Antibody variants against a carrier domain-containing protein

The target is a carrier domain-containing protein, or possibly one domain of it: MTAPLPDALDDLVLRHVAAALGIAPADVDPTGDLAGLGLGSVQVLALLGDLEDALGVDLDPEAVVDNPTPRALAEHLRSVVDVPGTAA

The starting binder is an antibody Fv: VH: QVQLVQSGAEVKKPGASVKVSCKASGYTFIDGALHWVRQAPGQGLEWMGRIVTIVGVAKYAPRLQDRVTMTRDTSTSTVYMELSSLRSEDTAVYYCARLAKRPKYDDYWGQGTTVTVSS VL: DVVMTQSPLSLPVTLGQPASISCKSSQSLVSSAGKTRLNWFQQRPGQSPRRLIYEASNRASGVPDRFSGSGSGTDFTLKISRVEAEDVGVYYCMQDLNGTATFGQGTRLEIK

The predicted pose of the binder on its target:
């Protein structure tokens, strides 16, 4: 892939949520609360750690509280990694 | 197995630029940031910057930010570091590295690229 | 800008004796998640750096238990309980807070 698409971080989150659930990424509802999708609190913290490793950043655990769906979390990650010109 | 394979040694004159490549394999390229670290002969390690490969956003060491650019090409799983306005003090071995934040992943270092800046 | 300061810069040690290396940061290395983002690396002669310690006190995989890290906030220590000949090299602390990194100057450990 020579150019990033606007949904690259959505795909990242969906892949890691899907791996935690043992299902295909296409079967993850991107608008469903992570707990409602079947992830317990321990799995959510592990997901954050996986995202930290993938993106090379530190993530606040409150990020999931404030962004409880895969879509909302992906949008939050965009602000975390897109620093120039974006208000934090 | 994870590998980071860098481009070959370079000899440059002062004032030139150098662009070093680092091709990644054995893991999902967009699932990791890649760092550049250099080491001048007999000197310590100097972090130059890192690029988040999924979005192509980089952060640079303040000492180098005016001269360094990091880019990536997801279609070839390759990152690039370009250093401009070279001086003799830029003579060093340049490493790309995948530096894990957690024990789930190991660190991986490229083999290093020697850049020599001489008149 | 985070500054990492190591001491000593040169550390001659008798085989079998303990060694201790200090690292100080110009600011707290505790992330918003409560993790201390301080690492120790070893570089043996002619080799790439190897991580010894992550998160101030956790040994990386395969690192002998004679290596230990301690400290919090801004003051950190790497200890080697019994120095062996293979421990010769340069030791670096490195902070990796907030998506950047900074190495200390390095401490050269030599057998005297």
């Amino acid at each position: 892939m020579t150019a990033p698409l606007p949904d690259a971080l959505d795909d990242l989150v969906l892949r890691h949520v899907a791996a935690a659930l043992g299902i295909a990424p296409a079967d993850v509802d991107p608008t469903g609360d992570l707990a409602g999708l079947g992830l317990g609190s321990v799995q959510v913290l592990a997901l954050l750690g996986d995202l930290e490793d993938a993106l090379g950043v530190d993530l606040d655990p409150e990020a999931v509280v404030d962004n409880p769906t895969p879509r909302a979390l992906a949008e939050h990650l965009r602000s975390v990694v897109d620093v120039p010109g974006t208000a934090a | 197995q994870v590998q980071l394979v860098q481009s070959g040694a370079e000899v440059k004159k002062p004032g030139a630029s150098v662009k070093v490549s680092c091709k990644a394999s054995g893991y999902t390229f967009i699932d990791g940031a890649l760092h550049w670290v250099r080491q001048a002969p007999g000197q310590g390690l100097e972090w130059m910057g890192r690029i988040v490969t999924i979005v192509g956003v980089a952060k640079y060491a303040p000492r180098l930010q005016d001269r360094v650019t990091m880019t990536r090409d997801t279609s070839t799983s390759t990152v690039y570091m370009e250093l401009s306005s070279l001086r003799s003090e830029d003579t060093a071995v340049y490493y790309c590295a995948r530096l894990a934040k957690r024990p789930k992943y190991d660190d991986y270092w490229g083999q290093g690229t020697t850049v020599t800046v001489s008149s | 800008d985070v500054v990492m300061t190591q001491s000593p810069l040169s550390l001659p040690v008798t085989l079998g004796q303990p060694a201790s290396i200090s690292c100080k940061s110009s600011q707290s290395l505790v992330s918003s998640a409560g993790k201390t983002r301080l690492n120790w690396f070893q570089q043996r002669p002619g080799q790439s750096p190897r991580r010894l310690i992550y998160e101030a006190s956790n040994r990386a995989s395969g690192v002998p238990d004679r290596f230990s890290g301690s400290g919090s906030g801004t003051d950190f220590t790497l200890k080697i309980s019994r120095v062996e000949a293979e421990d010769v090299g340069v030791y670096y602390c490195m902070q990796d807070l907030n998506g950047t990194a900074t190495f200390g100057q390095g401490t050269r450990l030599e057998i005297k």

The site spans helices and adjoining loops. Target Ala8, Leu9, Leu12 and Leu55 form a hydrophobic patch under the binder's CDR-H2 loop, with target Arg15 beside CDR-H1. An acidic stretch containing target Asp50, Glu52, Asp53, Asp58 and Asp60 faces CDR-H3 and the light-chain loops. Numbering runs sequentially along each chain, not by an antibody scheme. All structures and binding effects here come from evaluating computer models, and none is measured.

1. With heavy-chain valine 52 mutated to tyrosine, the binder is predicted to attach far less firmly than the starting design. Valine in this CDR-H2 position rests against target Leu55, whereas the tyrosine variant cannot be placed reliably. The large ring probably lacks room, though the uncertain model cannot confirm that. Valine stays.

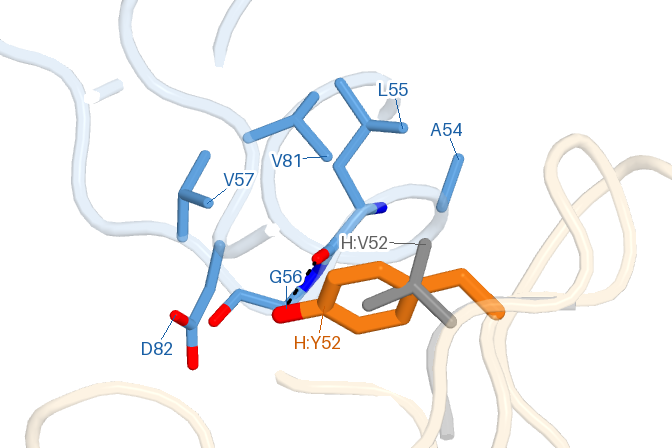
Heavy-chain valine 52 to tyrosine, with the old side chain in gray, the new one in orange and target residues, including Leu55 and Val81, in blue. Dashes in these pictures mark polar contacts in a single prediction; the description keeps to bonds found in a majority of the models.

2. Versus the running best, still the starting design, heavy-chain isoleucine 54 to valine is predicted to bind far better. Isoleucine touches target Ala8, Leu9 and Leu12, while valine, one carbon smaller, meets Ala8 and Leu12. Losing a contact does not explain the gain, but the shorter hydrophobic side chain may let CDR-H2 sit more comfortably against the helix. The mutation is carried forward.

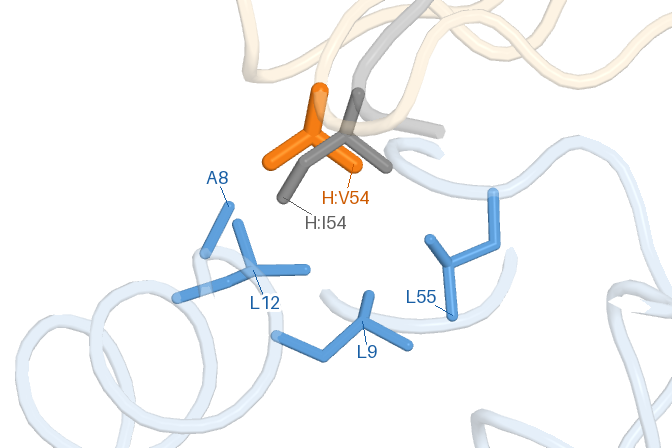
Heavy-chain isoleucine 54 to valine beside target Ala8, Leu9, Leu12 and Leu55.

3. Here's the takeaway for light-chain arginine 37 to asparagine: predicted binding deteriorates. This CDR-L1 arginine forms salt bridges with target Glu52 and Asp58, but the short, neutral asparagine hardly reaches Asp58. Heavy-chain Arg102 also loses its bridges to target Asp50 and Asp53. Poorer charge pairing is the likely cost, and arginine stays.

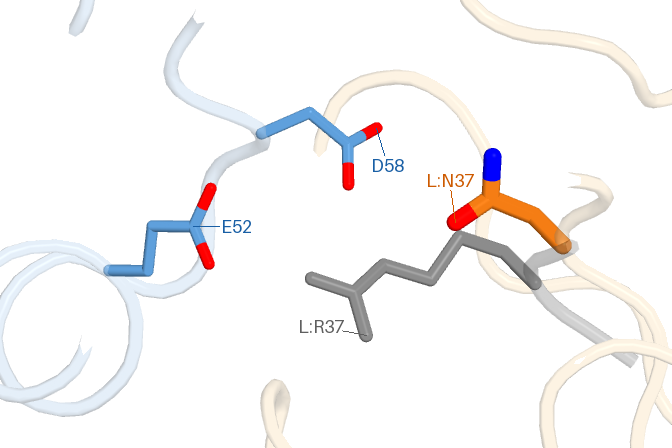
Light-chain arginine 37 to asparagine with target Glu52 and Asp58.

4. The heavy-chain valine 52 to tyrosine variant, now with Val54 in the same loop, is predicted to bind far less tightly than the running best. Once more, a defined contact with target Leu55 gives way to an unreliable model. Shrinking the neighbor apparently does not make room for tyrosine, and the mutation is dropped.

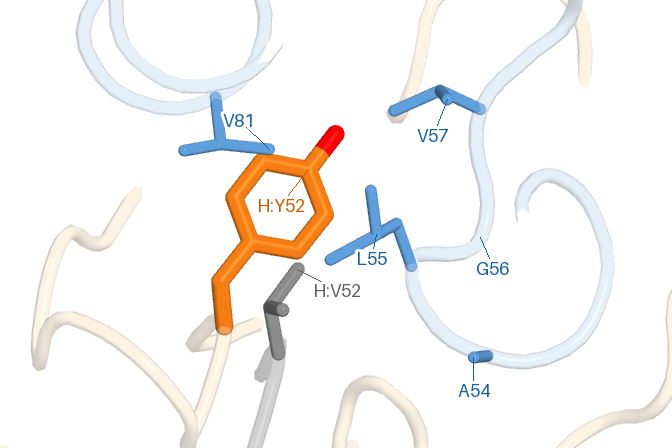
Heavy-chain valine 52 to tyrosine near target Ala54, Leu55, Gly56, Val57 and Val81.

5. Carrying light-chain serine 31 to histidine, the binder is expected to attach about as firmly as the running best. Either CDR-L1 residue lies against target Asp58. Among the surrounding shifts, light-chain Ser32 gains a hydrogen bond to target Asp60, while light-chain Arg37 loses its bridge to target Glu52. Such changes may cancel, and serine remains.

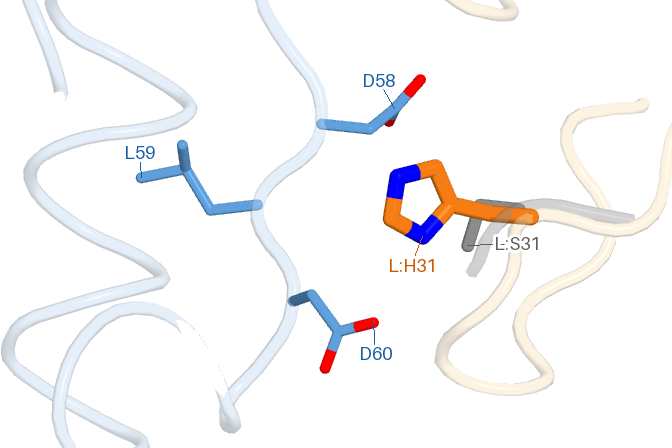
Light-chain serine 31 to histidine alongside target Asp58, Leu59 and Asp60.

6. Versus the running best, heavy-chain tyrosine 105 to leucine binds about equally well in the prediction. Both side chains lean on target Asp53 from CDR-H3, which suggests that this contact needs neither the ring nor its hydroxyl. Tyrosine is retained.

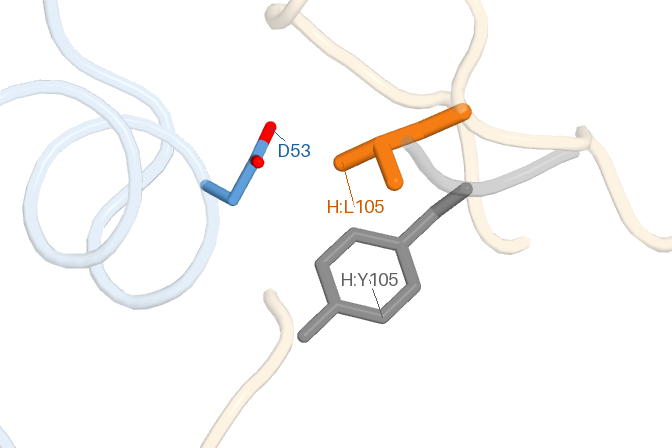
Heavy-chain tyrosine 105 to leucine next to target Asp53.

7. For heavy-chain arginine 102 to lysine, the takeaway is that computed binding weakens. This CDR-H3 arginine hydrogen-bonds to the backbone of target Gly49 and forms salt bridges with target Asp50 and Asp53. Lysine keeps only the packing against Gly49, and light-chain Arg37 loses its bridge to target Glu52. Positive charge alone seems insufficient here without well-placed polar contacts, so lysine is set aside.

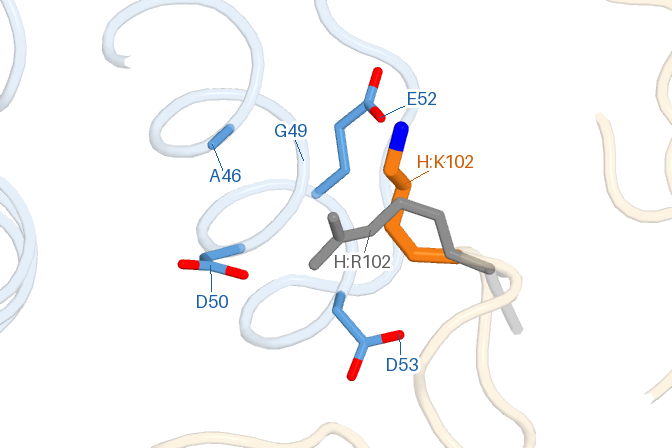
Heavy-chain arginine 102 to lysine with target Gly49, Asp50, Glu52 and Asp53.

8. The light-chain aspartate 96 to arginine variant is modelled as binding far less tightly than the running best. Neither CDR-L3 residue makes much contact with target Asp58, so the effect looks indirect. Heavy-chain Lys101 gains a hydrogen bond to the backbone of target Val57 but loses its packing on target Gly56 and Val57, and light-chain Arg37 loses its packing on Asp58. Reversing the charge may unsettle these basic residues. Aspartate stays.

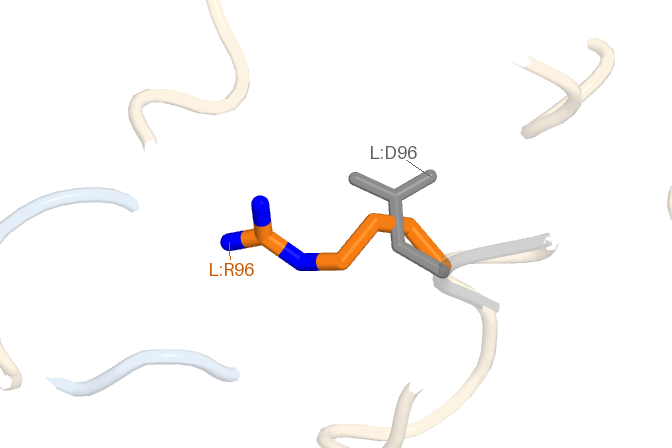
Light-chain aspartate 96 to arginine, with no target residue close enough to draw.

9. With light-chain alanine 33 mutated to leucine, the binder is predicted to attach less firmly than the running best. Alanine in CDR-L1 touches target Pro61. Leucine also reaches target Asp60, and heavy-chain Arg102 gains packing against target Asp53. The added contacts do not explain the decline, although covering a carboxylate with a greasy side chain may be costly. Alanine is kept.

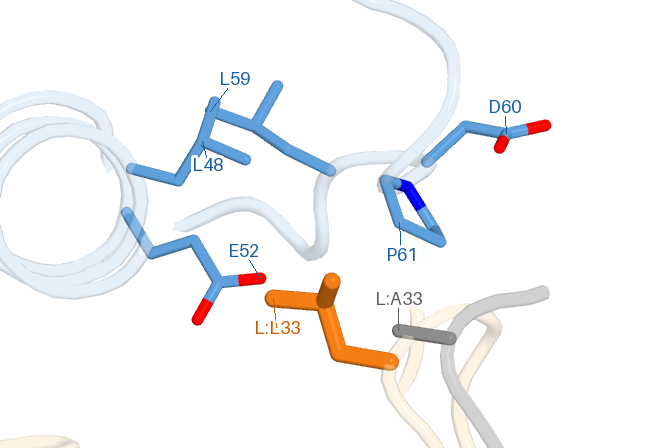
Light-chain alanine 33 to leucine near target Leu59, Asp60 and Pro61.

10. Against the running best, light-chain arginine 37 to tyrosine is computed to bind worse. The ring still lies against target Asp58, but the salt bridges to target Glu52 and Asp58 disappear, and several nearby contacts rearrange. As with asparagine, the missing positive charge is the probable cause, and arginine remains.

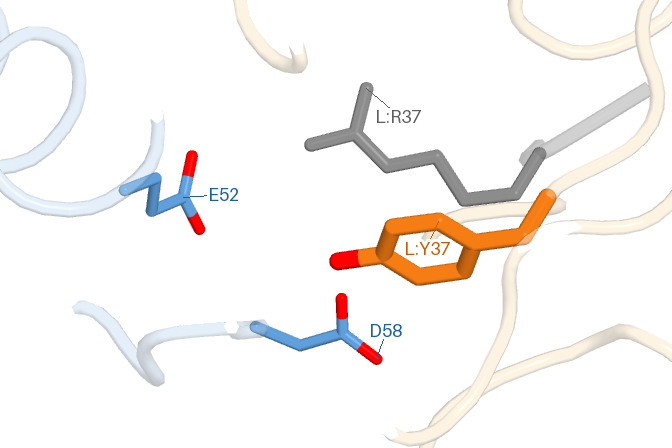
Light-chain arginine 37 to tyrosine beside target Glu52 and Asp58.

11. Here's the takeaway for heavy-chain glycine 32 to histidine: predicted binding improves greatly. Both CDR-H1 residues merely graze target Ala54 and Asp53, but their surroundings change. Heavy-chain Ala33 gains a backbone-to-backbone hydrogen bond with target Asp53, and heavy-chain Lys101 settles against the same residue. Heavy-chain Arg102 trades its polar contacts with target Gly49, Asp50 and Asp53 for a salt bridge to target Glu52. Replacing flexible glycine may steady the loop in a shape suited to backbone pairing. This design becomes the running best.

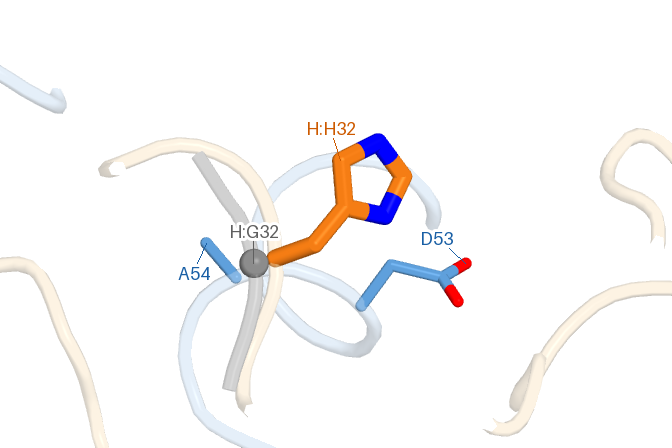
Heavy-chain glycine 32 to histidine with target Asp53 and Ala54.

12. The light-chain aspartate 96 to lysine variant is expected to bind less tightly than the running best. The position again scarcely contacts target Asp58. Heavy-chain Arg102 switches its salt bridging from target Glu52 back to Asp50 and Asp53, light-chain Arg37 picks up Glu52, and heavy-chain Tyr105 loses a hydrogen bond to Asp50. These exchanges give no clear explanation, but both basic replacements suggest that aspartate helps organize the binder's positive side chains. It stays.

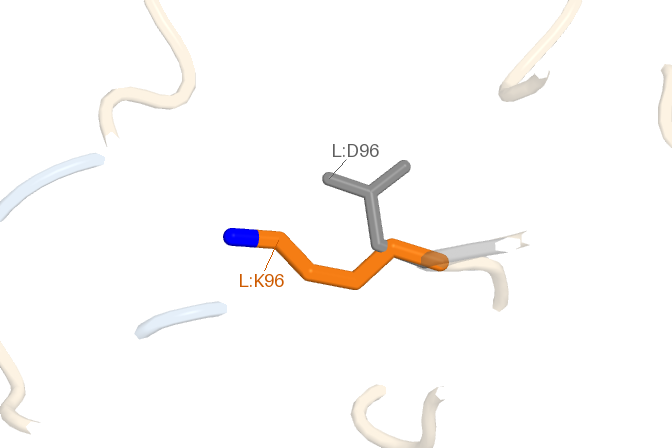
Light-chain aspartate 96 to lysine, with no target residue near enough to appear.

13. Carrying heavy-chain arginine 102 to threonine, the binder is predicted to attach more firmly than the running best. Threonine gives up the bridge to target Glu52, and heavy-chain Tyr105 loses its hydrogen bond to target Asp50. Yet threonine preserves the contact with target Gly49 and the backbone hydrogen bond to target Asp53, while adding packing and another hydrogen bond to Asp53. Its short hydroxyl-bearing side chain seems to supply the polar fit that lysine lacked, although lysine was tried before heavy-chain His32 was present. Threonine is carried forward.

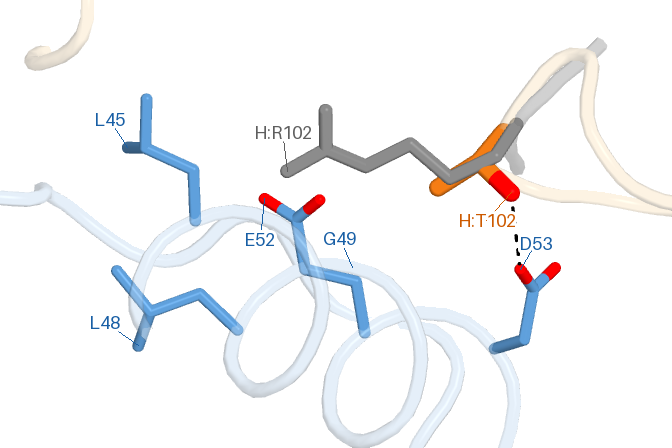
Heavy-chain arginine 102 to threonine among target Gly49, Glu52 and Asp53.

14. Versus the running best, light-chain glycine 99 to alanine is predicted to bind about equally well. Either CDR-L3 residue only brushes target Gly56 and Val57, so the extra methyl probably has little to grip. Heavy-chain Val57 loses contact with target Val83 at no evident cost. Glycine remains.

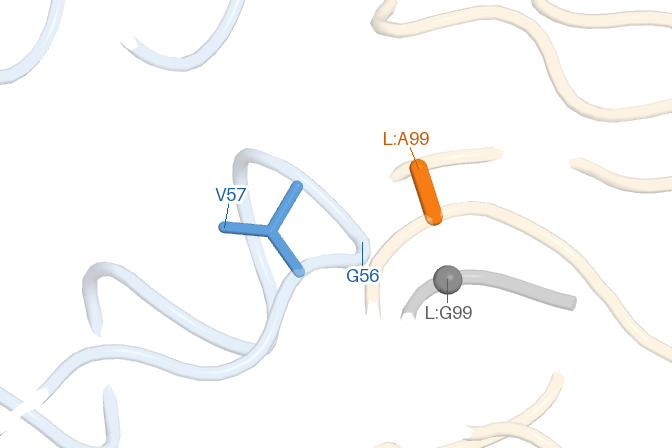
Light-chain glycine 99 to alanine near target Gly56 and Val57.

15. For light-chain arginine 37 to lysine, the takeaway is that modelled binding holds steady. Lysine reproduces both the packing and the salt bridge with target Asp58. Alongside asparagine and tyrosine, this suggests that the position needs a long, positive side chain. The running best keeps arginine.

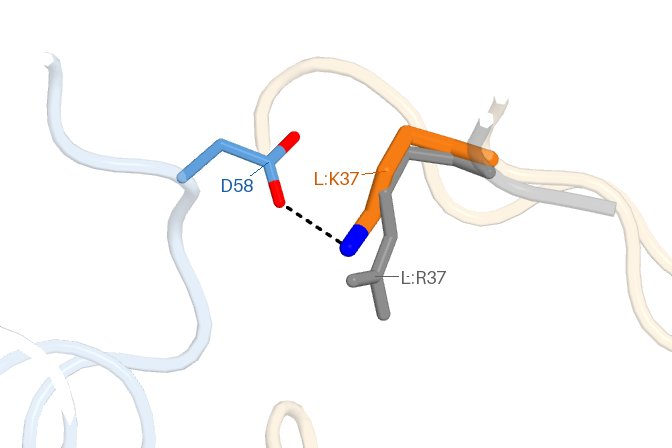
Light-chain arginine 37 to lysine next to target Asp58.

16. The heavy-chain isoleucine 30 to threonine variant is predicted to bind about as tightly as the running best. Isoleucine in CDR-H1 skims target Leu12, Arg15 and Ala54, whereas threonine hydrogen-bonds to Arg15. That bond may simply replace one with water, and the mutation is not kept.

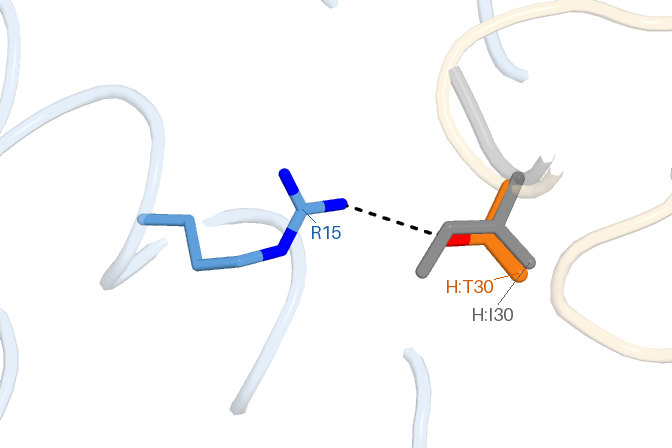
Heavy-chain isoleucine 30 to threonine beside target Arg15.

The best design overall combines three heavy-chain mutations: isoleucine 54 to valine, glycine 32 to histidine and arginine 102 to threonine. It is predicted to bind far better than the start, and its interface is modelled with confidence.

Its sequence is: VH: QVQLVQSGAEVKKPGASVKVSCKASGYTFIDHALHWVRQAPGQGLEWMGRIVTVVGVAKYAPRLQDRVTMTRDTSTSTVYMELSSLRSEDTAVYYCARLAKTPKYDDYWGQGTTVTVSS VL: DVVMTQSPLSLPVTLGQPASISCKSSQSLVSSAGKTRLNWFQQRPGQSPRRLIYEASNRASGVPDRFSGSGSGTDFTLKISRVEAEDVGVYYCMQDLNGTATFGQGTRLEIK

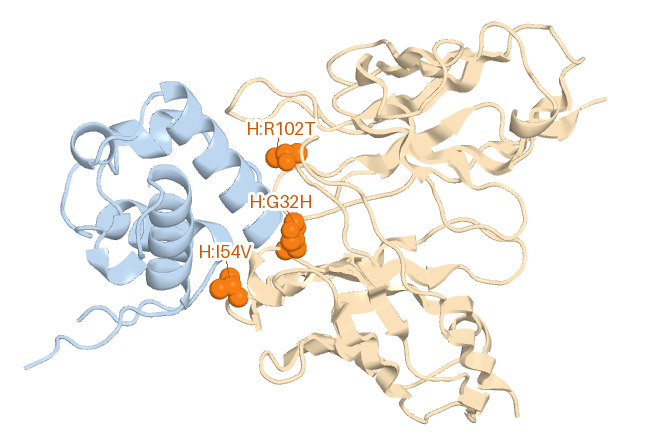
The whole final complex, with the target in pale blue, the binder in pale orange and side chains that differ from the start as orange spheres.

On the target's hydrophobic patch, the predictions favor compact nonpolar side chains: heavy-chain Val52 against target Leu55, and heavy-chain Val54 against target Ala8 and Leu12. In CDR-H1 they favor histidine over glycine at heavy-chain 32. It is flanked by Asp31, which pairs with target Arg15, and Ala33, whose backbone bonds to target Asp53 and Ala54.

Along the acidic stretch, the predictions favor selective use of positive charge. Target Asp58 is held by heavy-chain Lys101, a backbone hydrogen bond from light-chain Asn98, and arginine or lysine at light-chain 37. Heavy-chain Lys104 pairs with target Asp50. At heavy-chain 102, with His32 in place, a small neutral threonine bonding to target Asp53 is preferred to arginine.

Heavy-chain 30 and 105 and light-chain 31 and 99 tolerate the replacements tried. The predictions advise against tyrosine at heavy-chain 52, lysine at heavy-chain 102, leucine at light-chain 33, a neutral residue at light-chain 37 and a positive one in place of light-chain Asp96.